# Side-chain choices for a minibinder against RimI

This site on RimI, the ribosomal protein S18 acetylase from Bacillota, poses a problem of mixed chemistry. Aliphatic and aromatic side chains lie among aspartates, histidines and amides, so a binder has to cover nonpolar surface without stranding polar groups away from water.

Target sequence: MNSNINFVQVLPDDPDLISLISKLDQYLYELYPADEVFGVDLNDPYAYDIHFVIAYLDETPVGCGAVREIDEQNAELKRFFVEPRYRNRGIAGLILNQLENVARHRKYKFIKLETGDPQNEAIRFYKKNGYYHIASFGEYTSCPSSVCFEKKL

Starting binder, a helical protein of 94 residues: SLSPETREALEEILEALRKGEPSEYEKLWMRAMKILEEEKLISPEQRVELRDMYREQFQLGIGMKEAEELSPEAMAVYEKGRERLMEVIEEALG

Predicted starting complex, target first:
Amino acid sequence: MNSNINFVQVLPDDPDLISLISKLDQYLYELYPADEVFGVDLNDPYAYDIHFVIAYLDETPVGCGAVREIDEQNAELKRFFVEPRYRNRGIAGLILNQLENVARHRKYKFIKLETGDPQNEAIRFYKKNGYYHIASFGEYTSCPSSVCFEKKL
Amino acid sequence: SLSPETREALEEILEALRKGEPSEYEKLWMRAMKILEEEKLISPEQRVELRDMYREQFQLGIGMKEAEELSPEAMAVYEKGRERLMEVIEEALG
Repeated sequence: MNSNINFVQVLPDDPDLISLISKLDQYLYELYPADEVFGVDLNDPYAYDIHFVIAYLDETPVGCGAVREIDEQNAELKRFFVEPRYRNRGIAGLILNQLENVARHRKYKFIKLETGDPQNEAIRFYKKNGYYHIASFGEYTSCPSSVCFEKKL
Repeated sequence: SLSPETREALEEILEALRKGEPSEYEKLWMRAMKILEEEKLISPEQRVELRDMYREQFQLGIGMKEAEELSPEAMAVYEKGRERLMEVIEEALG
């Protein structure tokens, strides 16, 4: 039962965010060469240009995600992660909806994302939620394992 | 000893905070934190204080909702946070 999920927007130095991002990064580095992991340095002052969201089940952090500006019309979804033990409970969909609402509030017309082609479950998830495949954008144009998607907000 | 550019940016943020528009508030807070951290103008204790205040305020809808949509409790938290951020910026400006 996911009725107790709440969302908190946090600054980059939030301890729960750091923990969740560390787990995401560890997972990605096990799947991809280091130069194909497009992370965010939470210690960089430019992290304050990124909107981070944590999902809590009661007081337990169970997932996160971020929205970064590409340009005036386009936002990028990044750092999307759900703790493995909390997967398959609809939490990923709730986080996605919250990130889309953050982007809508800021008046973006499109939200874009990247995922790796070994992540077929992630691809099915985004397609089910109305995302469609697009050509690679930004830093992903040089990454053969990247698959890019977008949704009109 | 702040650069003219940094001083001007903080003064612009301070002026915008004085106007008190809640819908722009989150952006102003994030801009301020970026400058204060980049220029090393706050103590570790102030950083934690401001981080925790940001979290509390956003949980109440501050920065995402119009002022009319905020509860009296949320408005009080907003005013306290706004005043505190202004104090920190004023201290950094000397």

All structures and outcomes here are computed predictions, untested by experiment. Each design is compared with its parent sequence, the best one up to that point.

## Design 1: R51Y and F58V

The R51Y/F58V variant is predicted to be a far worse binder than the parent sequence. In the parent's helix 3, R51 lies against target L11, D13 and P15 and hydrogen-bonds to the D13 backbone, while F58 touches target Q9. The variant cannot be placed reliably on the target. Losing arginine beside an acidic loop is a plausible cause, but the two edits cannot be separated.

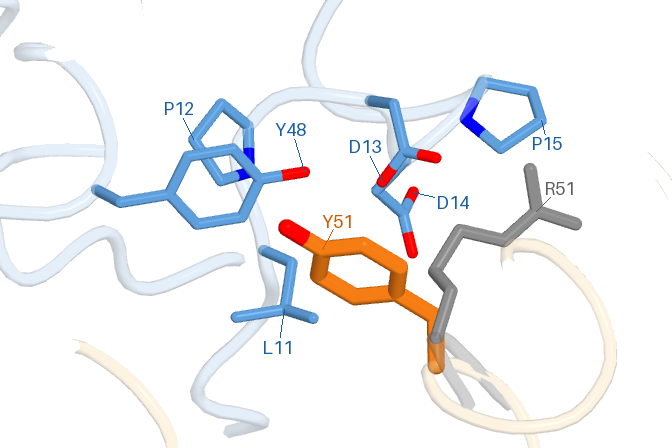
R51Y laid onto the parent's pose, with the old side chain gray, the new one orange and target residues, including L11, D13 and P15, blue. Only one of the repeated predictions is pictured each time, with dashes for its possible hydrogen bonds; the text goes by what most predictions agree on, which may be fewer bonds.

## Design 2: F58A

The predicted binding verdict for F58A is a large improvement. Alanine still touches target Q9, so that contact does not need a ring. A small side chain may let helix 3 settle more comfortably against the target strand. F58A is carried forward.

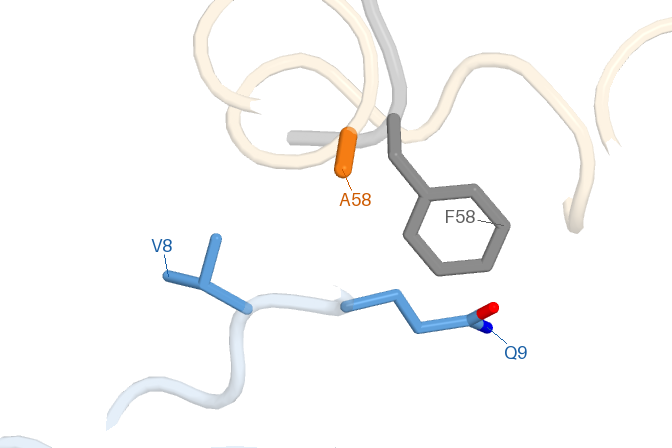
F58A with target V8 and Q9.

## Design 3: E37V

E37V strengthens predicted binding. Both residues rest against target Y48 from helix 2, but valine offers the aromatic ring a nonpolar neighbour, which probably suits it better than a carboxylate. Binder R47 also gains a hydrogen bond to that tyrosine. E37V joins the parent sequence.

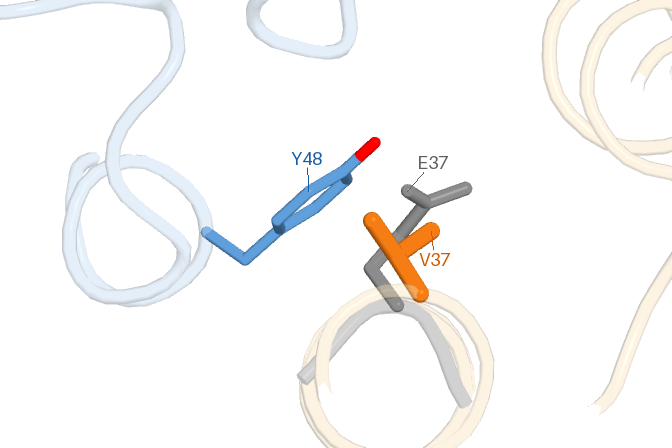
E37V with target Y48.

## Design 4: M64D and K80R

Here's what M64D and K80R do together: they lower predicted affinity. The binder's loop residue M64 contacts target Q9, V102 and H105, whereas aspartate finds no lasting partner. Position 80, in helix 4, has no stable target contact with either side chain. That points toward the lost methionine, although this pair does not isolate it.

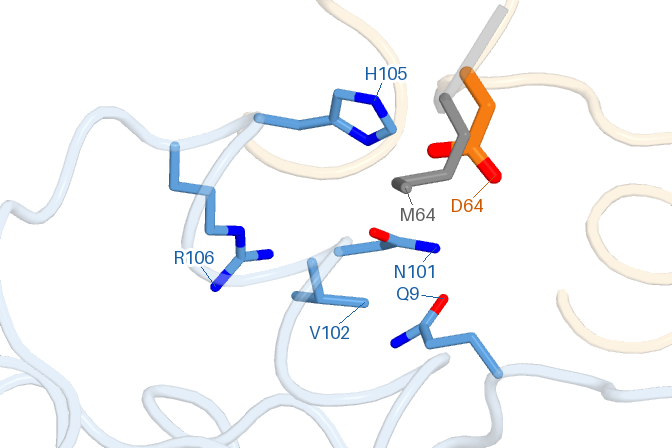
M64D with target Q9, N101, V102, H105 and R106.

## Design 5: L50V

If L50V is introduced, binding is expected to suffer. Either residue at this helix 3 position only grazes target L11, so the direct contact explains little. Among other shifts, binder M33 loses its contact with target L11, suggesting that leucine helps position neighbouring side chains.

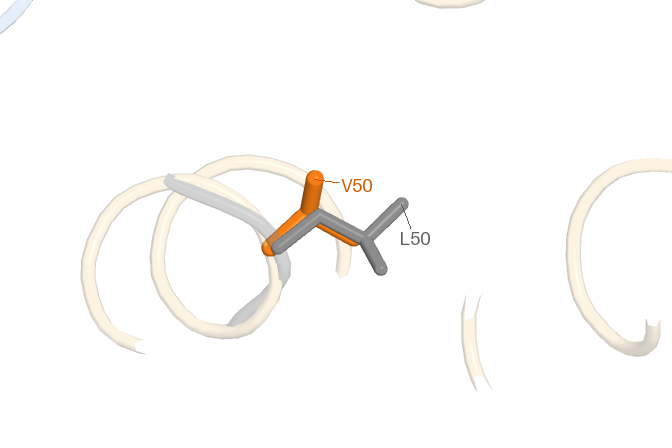
L50V, with no target residue near enough to be drawn.

## Design 6: E26Q

The E26Q variant is predicted to bind about as well as the parent sequence. In helix 2, glutamate makes a hydrogen bond to target H51 and a salt bridge with target R106. Neutral glutamine gives up both and hydrogen-bonds to target Q9, apparently an even trade. The parent sequence stays as it is.

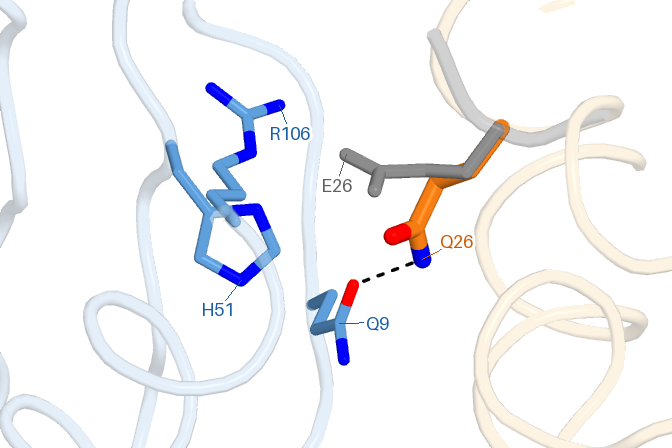
E26Q with target Q9, H51 and R106.

## Design 7: R51H

For R51H, the computed verdict is worse binding. Histidine keeps target L11 and hydrogen-bonds to target D14, but loses arginine's contacts with D13 and P15, including the backbone hydrogen bond. Binder Y54 also leaves target Q9. Arginine's reach and charge seem better suited to this acidic loop.

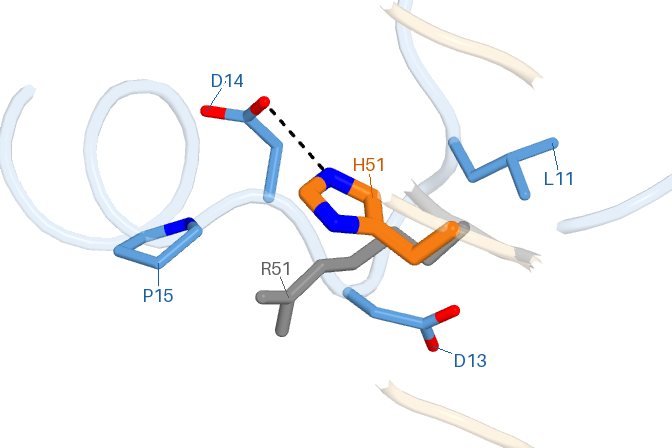
R51H with target L11, D13, D14 and P15.

## Design 8: R47K

R47K leaves predicted binding about the same. Arginine, in helix 3, forms a salt bridge with target D13 and a hydrogen bond to target Y48, while lysine simply rests against D13. Those particular bonds appear dispensable, at least while the positive charge remains. The parent sequence keeps R47.

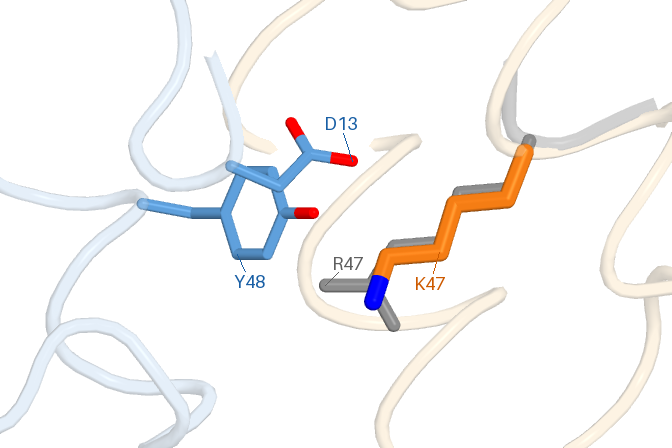
R47K with target D13 and Y48.

## Design 9: E26Q and G63F

Together, E26Q and G63F raise modelled affinity. Binder Q26 again trades target H51 and R106 for Q9. In the binder's loop, G63 only brushes target H105, whereas F63 makes a backbone hydrogen bond to it. Binder M30 also gains contact with target D49.

Since E26Q alone is neutral in the same parent, G63F probably supplies the gain, by itself or in cooperation with Q26. The ring does not make the new bond, so replacing flexible glycine may work by steadying the loop. Both edits are carried forward.

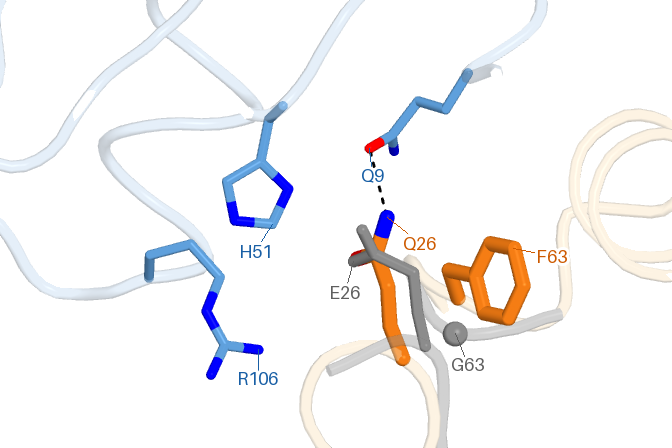
E26Q and G63F with target Q9, H51 and R106.

## Design 10: Y54H and F63Y

If Y54H and F63Y are introduced, predicted binding falls sharply. In helix 3, Y54 spans target Q9, V10 and L11, and the smaller histidine misses V10. Binder R51 also loses its hydrogen bond to the target D13 backbone. Y63 preserves the backbone bond to target H105, making position 54 the likelier cause, though neither edit is tested alone.

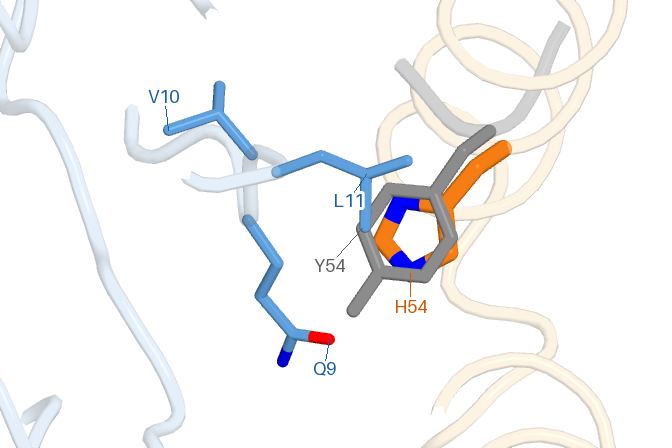
Y54H with target Q9, V10 and L11.

## Design 11: M64H

The M64H variant is modelled as a far worse binder than the parent sequence. Methionine now lies along target N101, V102 and H105, while histidine holds no stable contact. Binder M30 also shifts from target D49 and H51 to L11. A flexible, nonpolar chain probably fits this target helix in a way that a polar ring cannot.

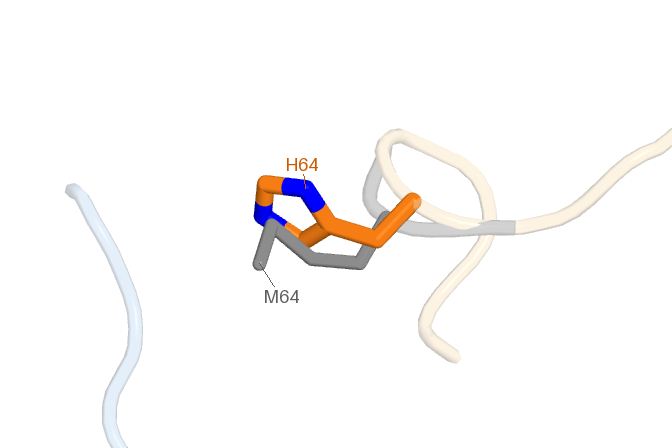
M64H, with the old binder laid onto the new pose and no target residue near enough to be drawn.

## Design 12: A58L and Q59L

The predicted verdict on A58L with Q59L is much weaker binding. In the parent, these helix 3 neighbours touch target Q9 and V8 respectively. The variant has no trustworthy bound arrangement, so its contacts cannot be read. Crowding at position 58 would agree with the F58A result, but Q59L may also contribute.

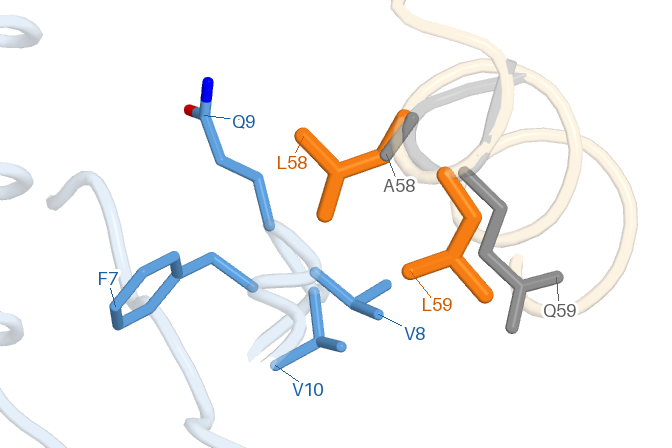
A58L and Q59L laid onto the parent's pose, with target F7, V8, Q9 and V10.

## Design 13: Y54V and M64V

Y54V with M64V greatly weakens predicted binding. V54 keeps target L11 but loses Q9 and V10, and V64 has no lasting hold on the target helix. Binder Q26 also loses its bond to target Q9. Valine may be too short at both positions, though each edit's share is unknown.

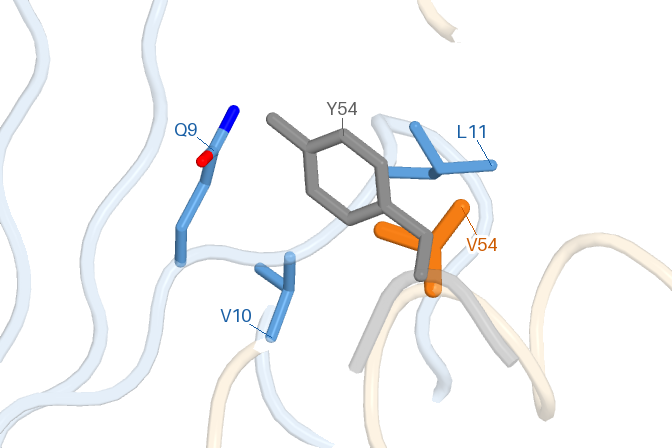
Y54V with target Q9, V10 and L11.

## Design 14: Y54W

Here's what Y54W does: it lowers predicted affinity. Tryptophan retains target V10 and L11, and meets Q9 through a hydrogen bond to its backbone. Elsewhere, binder M33 loses target L11 and binder R55 loses its packing against target Y56. The larger ring may cover its own patch at its neighbours' expense.

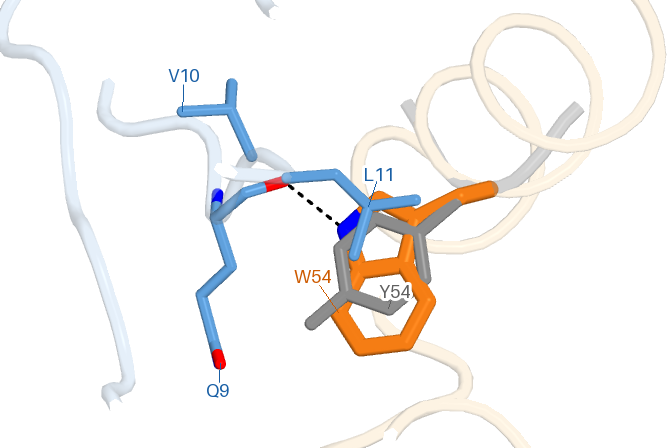
Y54W with target Q9, V10 and L11.

## Design 15: M64E

With M64E, binding is expected to be impaired. Glutamate leaves target N101, V102 and H105 and hydrogen-bonds to target Q9, while binder Q26 gains a bond to target R106. These polar contacts apparently do not repay the loss of methionine's packing.

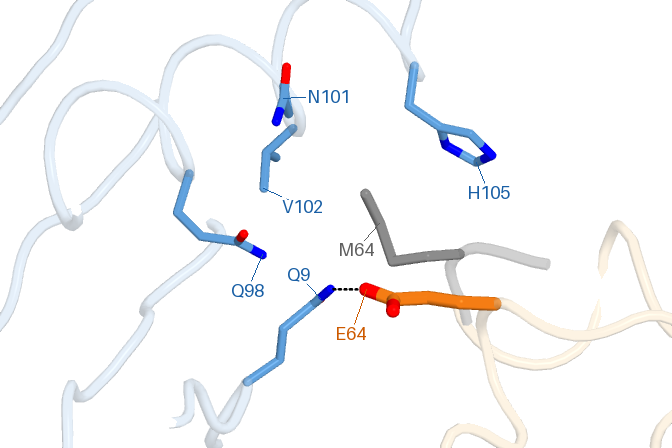
M64E with target Q9, Q98, N101, V102 and H105.

## Design 16: M30R and M64E

The M30R/M64E variant is predicted to bind worse than the parent sequence. In helix 2, M30 rests on target D49 and H51. Arginine stays against H51 and hydrogen-bonds to it and to the backbone of target Y48 and D49. Meanwhile, E64 only skims target Q9 and Q98, and binder F63 loses its bond to target H105. M64E is already unfavorable alone, and arginine's added bonds do not rescue it.

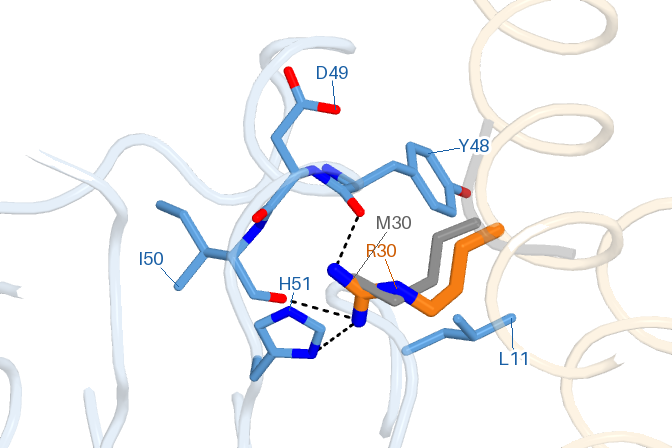
M30R with target L11, Y48, D49, I50 and H51.

## Design 17: Y54M

The computed verdict for Y54M is far worse binding. Methionine reaches target Q9 and L11 but misses V10, as histidine and valine do, and binder R55 loses target V8. Tryptophan keeps V10 and costs less, which suggests that this stretch needs a broad aromatic side chain.

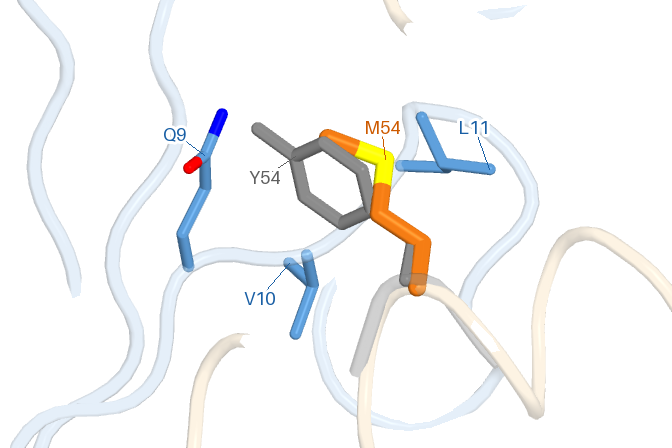
Y54M with target Q9, V10 and L11.

## Design 18: Q26R and R47D

Q26R with R47D sharply weakens predicted binding. In the parent, Q26 bonds to target Q9, and R47 to target D13 and Y48. No dependable pose emerges for the variant. Repulsion is plausible at both positions, with R26 near target R106 and D47 near target D13, but neither edit is isolated.

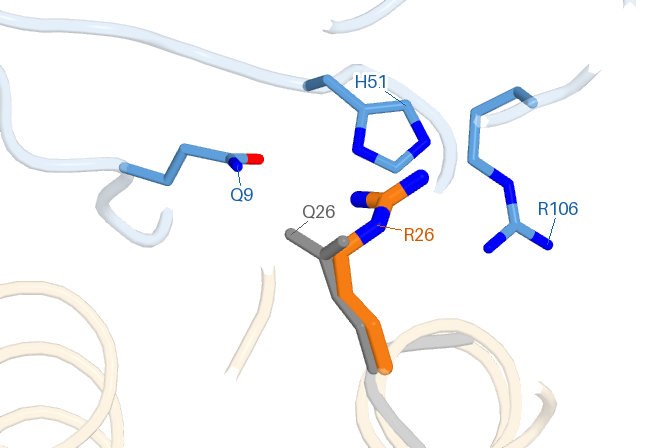
Q26R laid onto the parent's pose, with target Q9, H51 and R106.

## The best sequence and what the target favors

Design 9 ranks highest, with far better predicted binding than the start. It carries E26Q, E37V, F58A and G63F.

Final sequence: SLSPETREALEEILEALRKGEPSEYQKLWMRAMKILVEEKLISPEQRVELRDMYREQAQLGIFMKEAEELSPEAMAVYEKGRERLMEVIEEALG

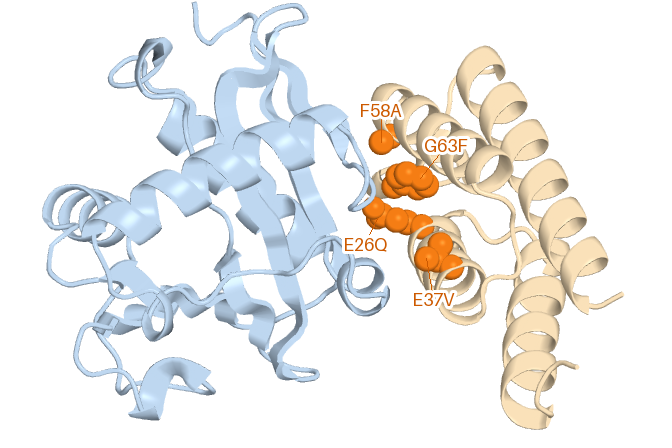
The final complex, with the target pale blue, the binder pale orange and side chains that differ from the start as orange spheres.

On binder helix 3, the predictions favor tyrosine at 54 across target Q9, V10 and L11, arginine at 51 along the acidic loop, and a small residue at 58. Leucine is preferred to valine at 50, and either arginine or lysine serves at 47.

In the binder's loop, they favor flexible, nonpolar methionine at 64 against target V102 and H105, with phenylalanine at 63, whose benefit is seen alongside Q26. On helix 2, valine at 37 suits target Y48, while position 26 accepts glutamate or glutamine.

The predictions argue against bulk at binder position 58, shorter or polar residues at 64, either shrinking or enlarging Y54, and, more tentatively, like charges facing target D13 or R106. At positions 51, 54 and 64, they prefer preserving the existing fit to trading it for a new hydrogen bond.